Antibody mutations at the surface of a GCN5-related N-acetyltransferase

The target is a GCN5-related N-acetyltransferase from Pseudomonadota, possibly one domain of it. Its site combines helices rich in acidic residues with neighboring loops that carry arginines.

Target sequence: MSDGGGAERSRADLEAEWLELTRGTLPGLARSRVWPVRADHCFQRILLDAVVGGVWYNAVAGRPAYRCIDGGLLARAVALGHDVVEGRADLAALNRQSLAWRRARKGSSTRAVTPDLVRSPPGRGGRV

Starting antibody Fv: VH: EVQLVQSGAEVKKPGESLKISCKGSGYTFRGNRIGWVRQMPGKGLEWMGYIKPNFSYTRYSEKFKVQVTISADKSISTAYLQWSSLKASDTAMYYCARIRFTYYGLRLYDVWGQGTLVTVSS VL: DIVMTQTPLSLSVTPGQPASISCRSSQSVVNSEGRTRLHWYLQKPGQSPQLLIYEVSNRFSGVPDRFSGSGSGTDFTLKISRVEAEDVGVYYCMQDLAPEDTFGQGTKVEIK

Predicted structure:
Amino acid sequence: MSDGGGAERSRADLEAEWLELTRGTLPGLARSRVWPVRADHCFQRILLDAVVGGVWYNAVAGRPAYRCIDGGLLARAVALGHDVVEGRADLAALNRQSLAWRRARKGSSTRAVTPDLVRSPPGRGGRV
Amino acid sequence: EVQLVQSGAEVKKPGESLKISCKGSGYTFRGNRIGWVRQMPGKGLEWMGYIKPNFSYTRYSEKFKVQVTISADKSISTAYLQWSSLKASDTAMYYCARIRFTYYGLRLYDVWGQGTLVTVSS
Amino acid sequence: DIVMTQTPLSLSVTPGQPASISCRSSQSVVNSEGRTRLHWYLQKPGQSPQLLIYEVSNRFSGVPDRFSGSGSGTDFTLKISRVEAEDVGVYYCMQDLAPEDTFGQGTKVEIK
Repeated sequence: MSDGGGAERSRADLEAEWLELTRGTLPGLARSRVWPVRADHCFQRILLDAVVGGVWYNAVAGRPAYRCIDGGLLARAVALGHDVVEGRADLAALNRQSLAWRRARKGSSTRAVTPDLVRSPPGRGGRV
Repeated sequence: EVQLVQSGAEVKKPGESLKISCKGSGYTFRGNRIGWVRQMPGKGLEWMGYIKPNFSYTRYSEKFKVQVTISADKSISTAYLQWSSLKASDTAMYYCARIRFTYYGLRLYDVWGQGTLVTVSS
Repeated sequence: DIVMTQTPLSLSVTPGQPASISCRSSQSVVNSEGRTRLHWYLQKPGQSPQLLIYEVSNRFSGVPDRFSGSGSGTDFTLKISRVEAEDVGVYYCMQDLAPEDTFGQGTKVEIK
């Protein structure tokens, strides 16, 4: 349970915490933790992919993600980031899952795939 | 010189509201978390939750999440614990404590307030 | 939730003698990086709690070396090699692995 109780949190506070966490706290800790990544955009990718359940920019309608993503999903991403700080969430496992989703997407993009469902893979032909 | 000073003892009736305070000094208030711990008369310590004042990030014990509100005012370095409707079973000592940010994300309650005794009687 | 169970709940000790307090968690308190999230707090009579030992065995600043902690997995022990009058109080183990922190029931240490 990440957020709850009676206190309301502003969107601005949530966004600021996201940025402190992913650009400050997590990269700072990476110098001393046994983690597969250390750059801010890597932490952002891992956490956003995890909460959307796939490649985040396929589910978020704009950039930067933290301003455009649903507030509930952003709150879950922040909570997951705190779980990573405390070692309750396995960052290496989250990273592997994120990369697996992205490899599956690239594999789809390297082959022409005729859409046969409303959830068809990314467009025909090109690599992404 | 790090200190947490809590508001004074309270005597209340069931159904009344209450907001008790915990003022920090001697450290960077907004960069540290403040936790709240209940101790009923003759009983042990019960974790209630904490707040990170910078961004109003809160985490609550499932037991307490609908019964209390944890908040903070960064401008006066003060955290609050609040009830909208007290019950006799809320009679207890309430402690605030600083949770030190550690290298590995540990939640170490390293500085404690003196406690606020809340008595709720009919 | 992770339940912390302490034994004994009460302990009477002759001054100068050792004391030992056990704490058992209902599940492992070891995080994904192999660190053990188990701590000990002391509440002396009429006082607020104070941090005594963190991460199983690390004494907090100012804590005498007669206090030592040990254990792994789910079983932990706090030892006082020679109990002094100032050591009277209630000792609590605590875990911070789960999203909710939980304390043991406490072990009251008294002087005979």

All structures and effects described here are computed predictions, assessed at the interface rather than measured. Numbering runs sequentially along each chain. Each mutant is compared with the parent sequence, meaning the best design so far.

Problem: What does heavy-chain p.Tyr103Glu/light-chain p.Glu33Asn do?

Solution: It is expected to reduce affinity. In the parent sequence, CDR-H3 Tyr103 rests against target Ser32, and CDR-L1 Glu33 forms a salt bridge with target Arg33. The mutant cannot be placed reliably, and either mutation could be responsible.

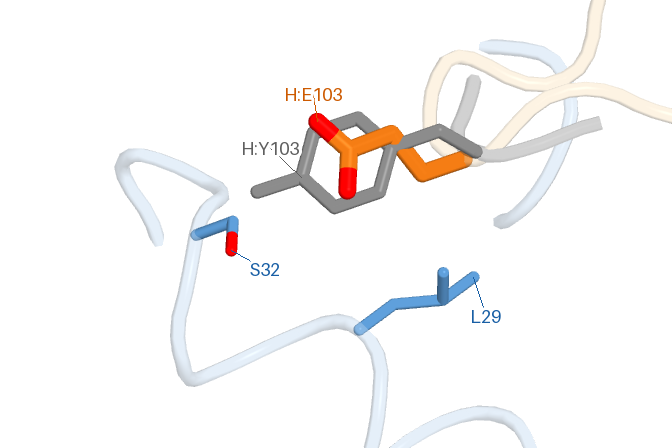
Heavy-chain p.Tyr103Glu is overlaid on the parent pose near target Leu29 and Ser32, with the old side chain gray, the new one orange and target residues blue. The close-ups each come from a single predicted structure, whose polar contacts are dashed; the discussion ignores those that don't recur across predictions.

Problem: How does heavy-chain p.Arg59Thr/p.Tyr103His fare?

Solution: It is predicted to bind much more weakly, with no dependable pose. Threonine cannot replace the salt bridge from CDR-H2 Arg59 to target Asp83, although histidine may also disturb the contact with target Ser32.

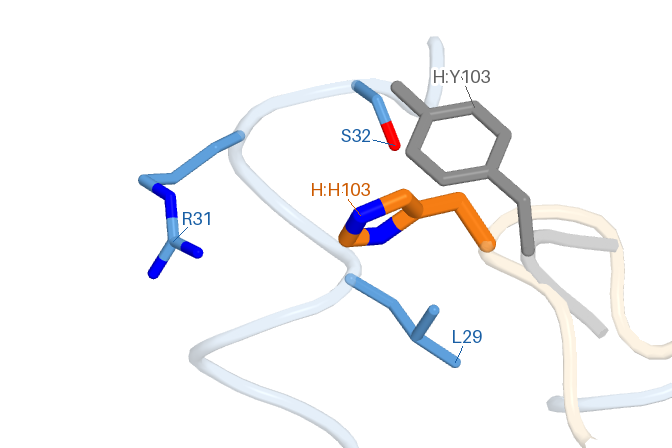
Heavy-chain p.Tyr103His appears with target Leu29, Arg31 and Ser32.

Problem: What follows from heavy-chain p.Tyr57Gln/heavy-chain p.Tyr104Met/light-chain p.Ala98Gln?

Solution: Affinity is expected to fall. In the parent sequence, CDR-H2 Tyr57 lies against target Arg9, Glu17 and His82, CDR-H3 Tyr104 meets target Arg33, and CDR-L3 Ala98 grazes target Arg88. Lost aromatic packing is a plausible cause, but the mutant's placement is uncertain.

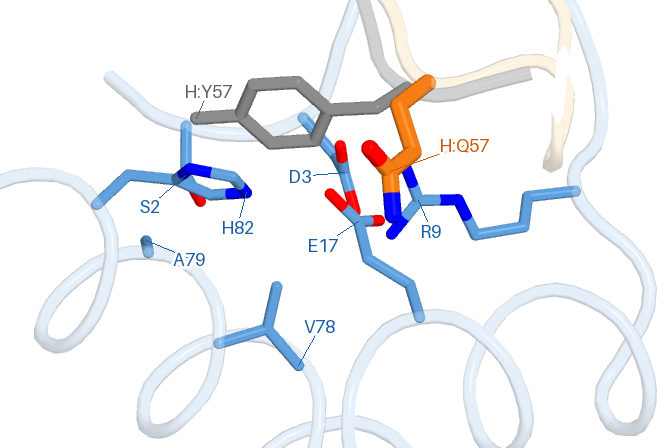
Heavy-chain p.Tyr57Gln is overlaid on the parent pose near target Arg9, Glu17 and His82.

Problem: How does heavy-chain p.Phe55Ala/p.Arg107Trp compare?

Solution: Weaker binding is predicted, without a reliable pose. The mutations remove both the CDR-H2 ring covering target Ala16, Glu17 and Glu20 and the CDR-H3 charge paired with target Glu86, so their effects cannot be separated.

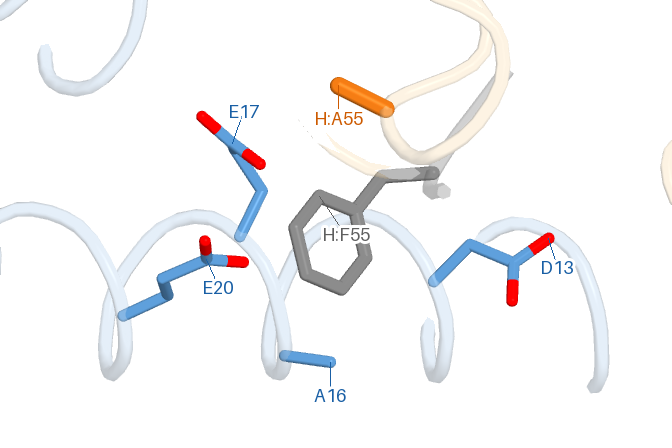
Heavy-chain p.Phe55Ala appears with target Asp13, Ala16, Glu17 and Glu20.

Problem: What does light-chain p.Glu33Asn/p.Ala98Ser do?

Solution: It is expected to enhance affinity, and both mutations enter the parent sequence. Asn33 gives up the salt bridge to target Arg33 and only brushes target Asp90, while Ser98, like alanine, grazes target Arg88.

Elsewhere, heavy-chain Tyr50 and light-chain Ser32 gain hydrogen bonds to target Glu86 and Asp90, respectively. Light-chain Asn31 shifts its hydrogen bond from the target's Glu86 backbone to that of Gly87, and heavy-chain Tyr104 loses its packing against target Arg33. The new bonds may outweigh the losses, though neither mutation can be credited alone.

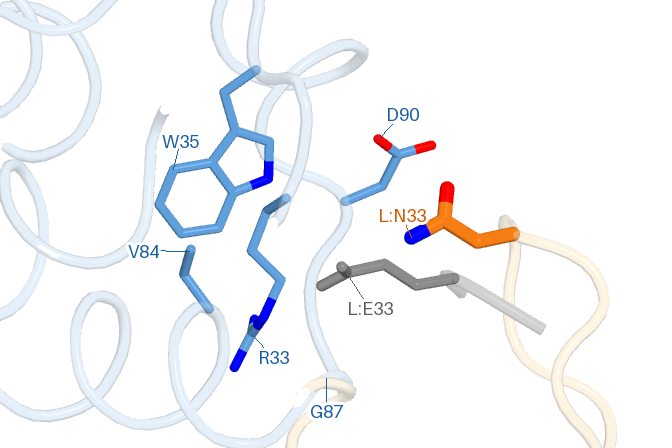
Light-chain p.Glu33Asn appears with target Arg33, Gly87 and Asp90.

Problem: What is the effect of heavy-chain p.Arg107Leu/light-chain p.Asn33Lys?

Solution: Predicted affinity drops sharply, and no trustworthy pose emerges. Leucine cannot form a salt bridge with target Glu86, and lysine may bring an unfavorable positive charge near target Arg33.

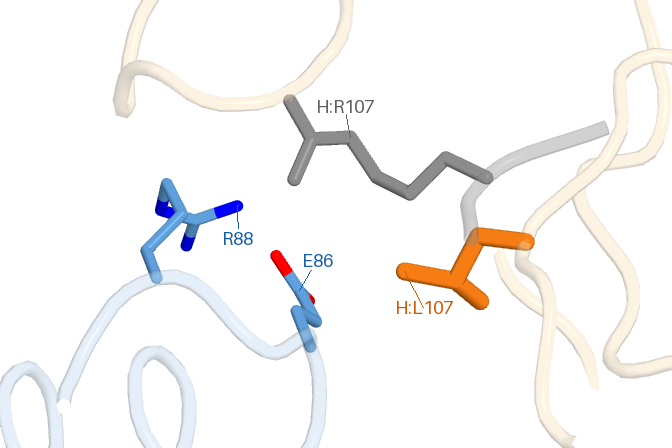
Heavy-chain p.Arg107Leu is overlaid on the parent pose near target Glu86 and Arg88.

Problem: What does heavy-chain p.Tyr103Glu do alone?

Solution: It is expected to reduce affinity greatly. Tyr103 touches target Ser32 and hydrogen-bonds through its backbone to target Arg33. The mutant has no settled pose, suggesting that the ring's packing matters in this parent sequence.

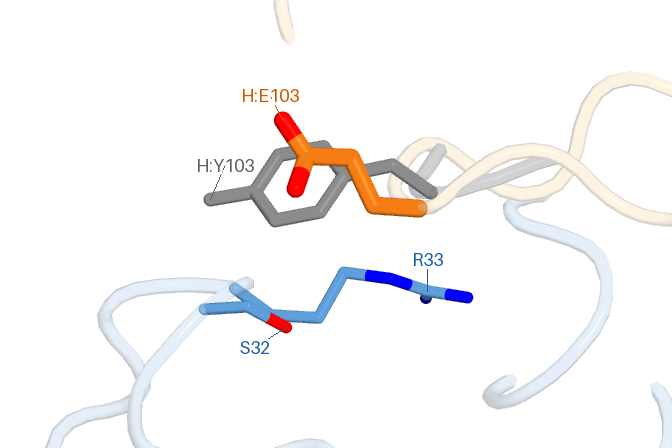
Heavy-chain p.Tyr103Glu appears with target Ser32 and Arg33.

Problem: How does heavy-chain p.Tyr57Phe/light-chain p.Arg37Tyr fare?

Solution: Far weaker binding is predicted. Tyr57 lies against target Arg9, Glu17, Val78 and His82, while CDR-L1 Arg37 hydrogen-bonds to the backbone of target Glu86 and Gly87. Phenylalanine keeps the ring, but without a reliable pose, the loss of the hydroxyl and of the arginine both remain suspects.

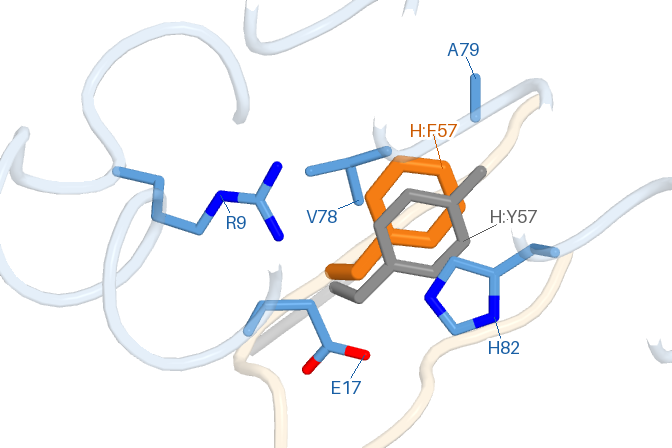
Heavy-chain p.Tyr57Phe is overlaid on the parent pose near target Arg9, Glu17, Val78 and His82.

Problem: What follows from heavy-chain p.Phe55Val?

Solution: A large loss of affinity is expected. Phe55 spans target Ala16, Glu17 and Glu20 along a helix. Valine is also hydrophobic but probably too short to cover that surface, though its placement is unresolved.

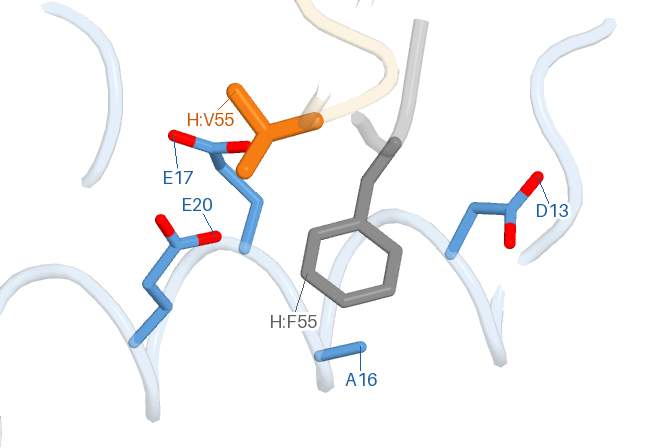
Heavy-chain p.Phe55Val is overlaid on the parent pose near target Ala16, Glu17 and Glu20.

Problem: How does heavy-chain p.Tyr103Gln/light-chain p.Ser98Tyr compare?

Solution: This mutant is predicted to bind much more weakly. It removes the ring beside target Ser32 and adds bulk near target Arg88. Either could interfere, and no dependable pose distinguishes them.

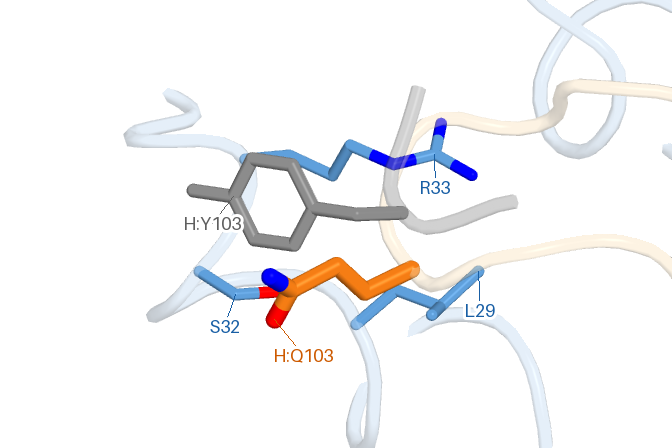
Heavy-chain p.Tyr103Gln appears with target Leu29, Ser32 and Arg33.

Problem: What does heavy-chain p.Arg59Lys do?

Solution: It is expected to reduce affinity sharply, leaving the pose uncertain. Although close to positively charged target Arg88, Arg59 pairs with target Asp83 and hydrogen-bonds to the backbone of target Ala79. Lysine retains the charge, so arginine's reach and forked hydrogen-bonding group probably matter.

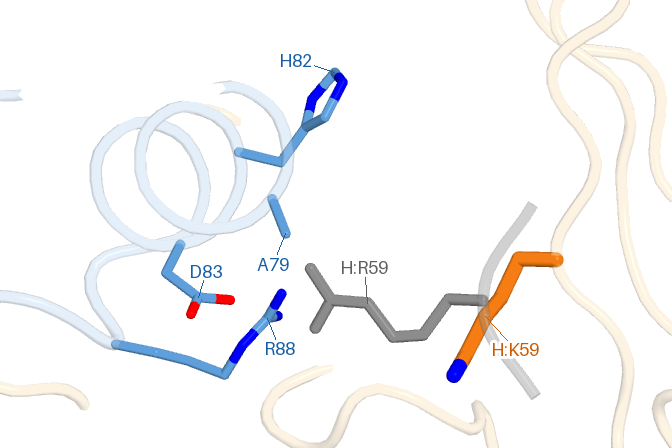
Heavy-chain p.Arg59Lys appears with target Ala79, His82, Asp83 and Arg88.

Problem: What is the effect of heavy-chain p.Phe101Leu?

Solution: Tighter binding is predicted, and Leu101 joins the parent sequence. Packing at this CDR-H3 position moves from target Val85 to Glu86, and heavy-chain Lys52 gains contact with target His82. The smaller side chain may let the surrounding loops settle better.

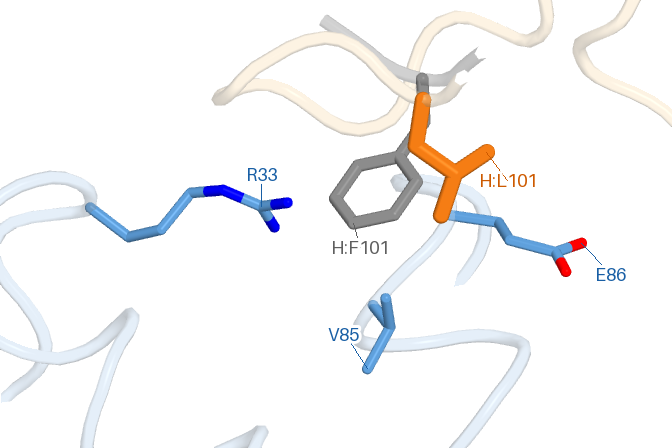
Heavy-chain p.Phe101Leu appears with target Arg33, Val85 and Glu86.

Problem: How does heavy-chain p.Leu101Ile fare?

Solution: Predicted affinity is essentially unchanged, so leucine stays. Isoleucine only skims target Arg33, Val85 and Glu86, and heavy-chain Arg59 loses its bond to target Ala79. New contacts from heavy-chain Arg107 to target Glu86 and light-chain Arg37 to target Gly87 may compensate.

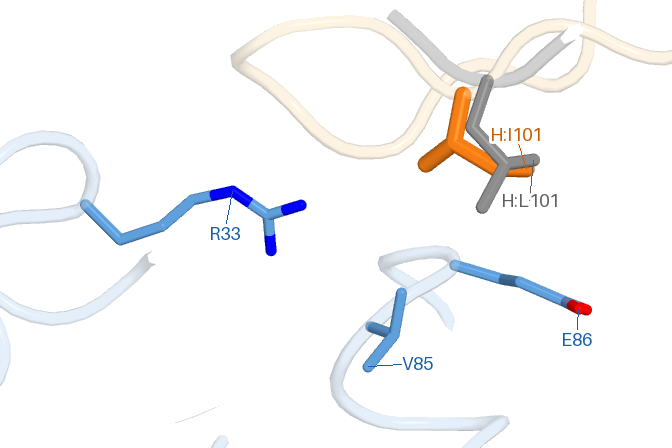
Heavy-chain p.Leu101Ile appears with target Arg33, Val85 and Glu86.

Problem: What follows from heavy-chain p.Leu101Asp/light-chain p.Arg37Asn?

Solution: Affinity is expected to fall steeply, and the mutant cannot be positioned reliably. Aspartate may repel target Glu86, against which leucine rests, while asparagine may be too short to keep arginine's bond to that residue's backbone.

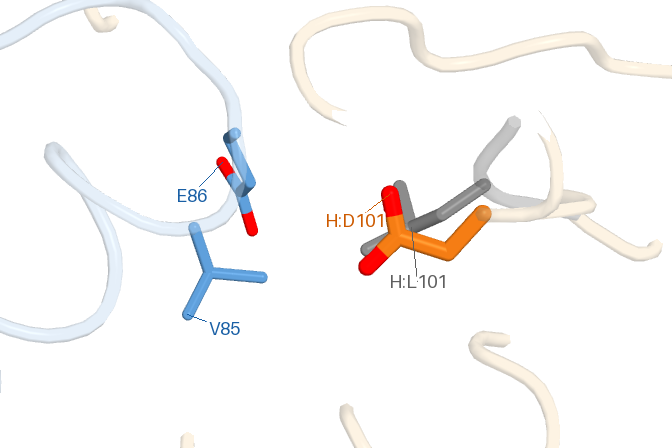
Heavy-chain p.Leu101Asp is overlaid on the parent pose near target Val85 and Glu86.

Problem: What does heavy-chain p.Tyr103Glu/light-chain p.Asn33Glu/light-chain p.Pro99Thr do?

Solution: This mutant is predicted to bind more tightly and becomes the parent sequence. Glu103 loses the packing against target Ser32 but keeps its backbone bond to target Arg33, with which light-chain Glu33 regains a salt bridge. CDR-L3 Thr99, like proline, only brushes target Arg88.

Heavy-chain Arg107 engages target Glu86 more fully as Leu101 loosens. Heavy-chain Arg59 trades its bond to target Ala79 for packing against target Arg88, and heavy-chain Lys52 leaves target His82. The restored salt bridge may explain why Glu103 is now tolerated, but no mutant isolates that effect.

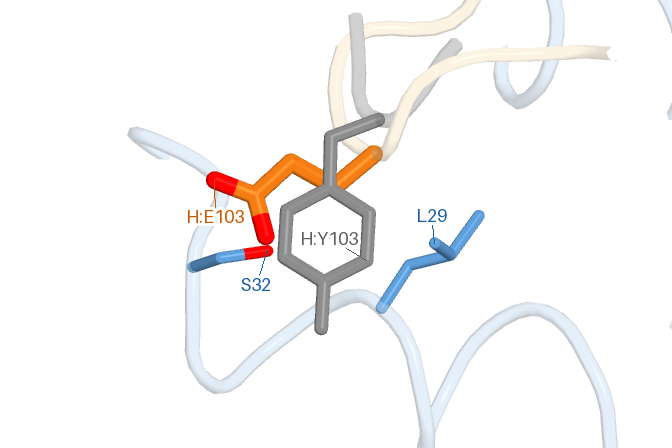
Heavy-chain p.Tyr103Glu appears with target Leu29 and Ser32.

Problem: How does heavy-chain p.Leu101Trp compare?

Solution: It is expected to reduce affinity, so leucine remains. Where leucine only grazes target Val85 and Glu86, tryptophan presses against both and target His82, and hydrogen-bonds to Glu86. However, heavy-chain Arg59 loses its packing against target Arg88, and heavy-chain Arg107 its bond to the Glu86 backbone. The bulky ring may displace more valuable contacts.

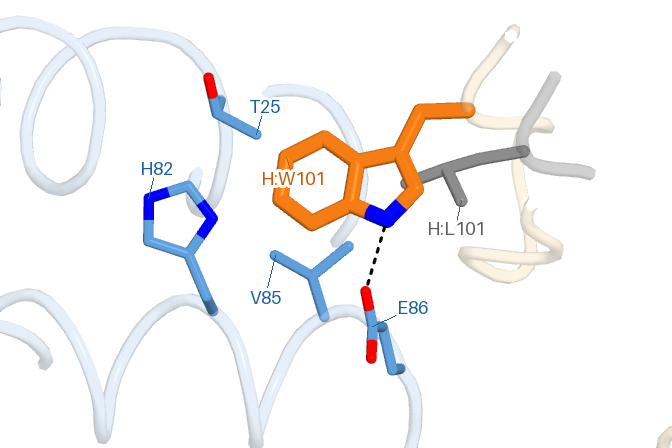
Heavy-chain p.Leu101Trp appears with target His82, Val85 and Glu86.

The best design overall carries heavy-chain p.Phe101Leu/p.Tyr103Glu and light-chain p.Ala98Ser/p.Pro99Thr. It has a confidently modelled interface and is predicted to bind far more tightly than the starting antibody.

Final sequence: VH: EVQLVQSGAEVKKPGESLKISCKGSGYTFRGNRIGWVRQMPGKGLEWMGYIKPNFSYTRYSEKFKVQVTISADKSISTAYLQWSSLKASDTAMYYCARIRLTEYGLRLYDVWGQGTLVTVSS VL: DIVMTQTPLSLSVTPGQPASISCRSSQSVVNSEGRTRLHWYLQKPGQSPQLLIYEVSNRFSGVPDRFSGSGSGTDFTLKISRVEAEDVGVYYCMQDLSTEDTFGQGTKVEIK

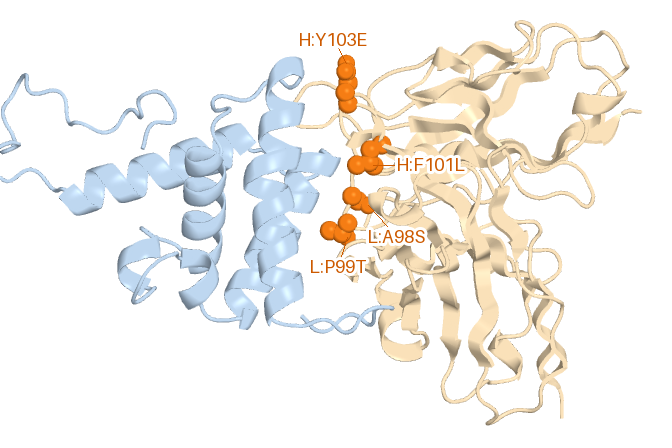
The final complex shows the target in pale blue and the antibody in pale orange, with side chains that differ from the start as orange spheres.

The predictions favor positive side chains facing the target's acidic helices: heavy-chain Lys52 at target Glu20, heavy-chain Arg59 at target Asp83, and heavy-chain Arg33 and Arg107 at target Glu86. Heavy-chain Tyr50 and light-chain Arg37 add hydrogen bonds to that glutamate. They also favor aromatic rings at heavy-chain positions 55 and 57 and a medium-sized aliphatic residue at 101. Glutamate at heavy-chain 103 is favored only in a combination that includes light-chain Glu33, which pairs with target Arg33.

The clearest substitutions to avoid are heavy-chain Val55, Lys59 and Trp101. Keeping hydrophobicity, keeping charge or adding local contacts does not by itself preserve predicted affinity.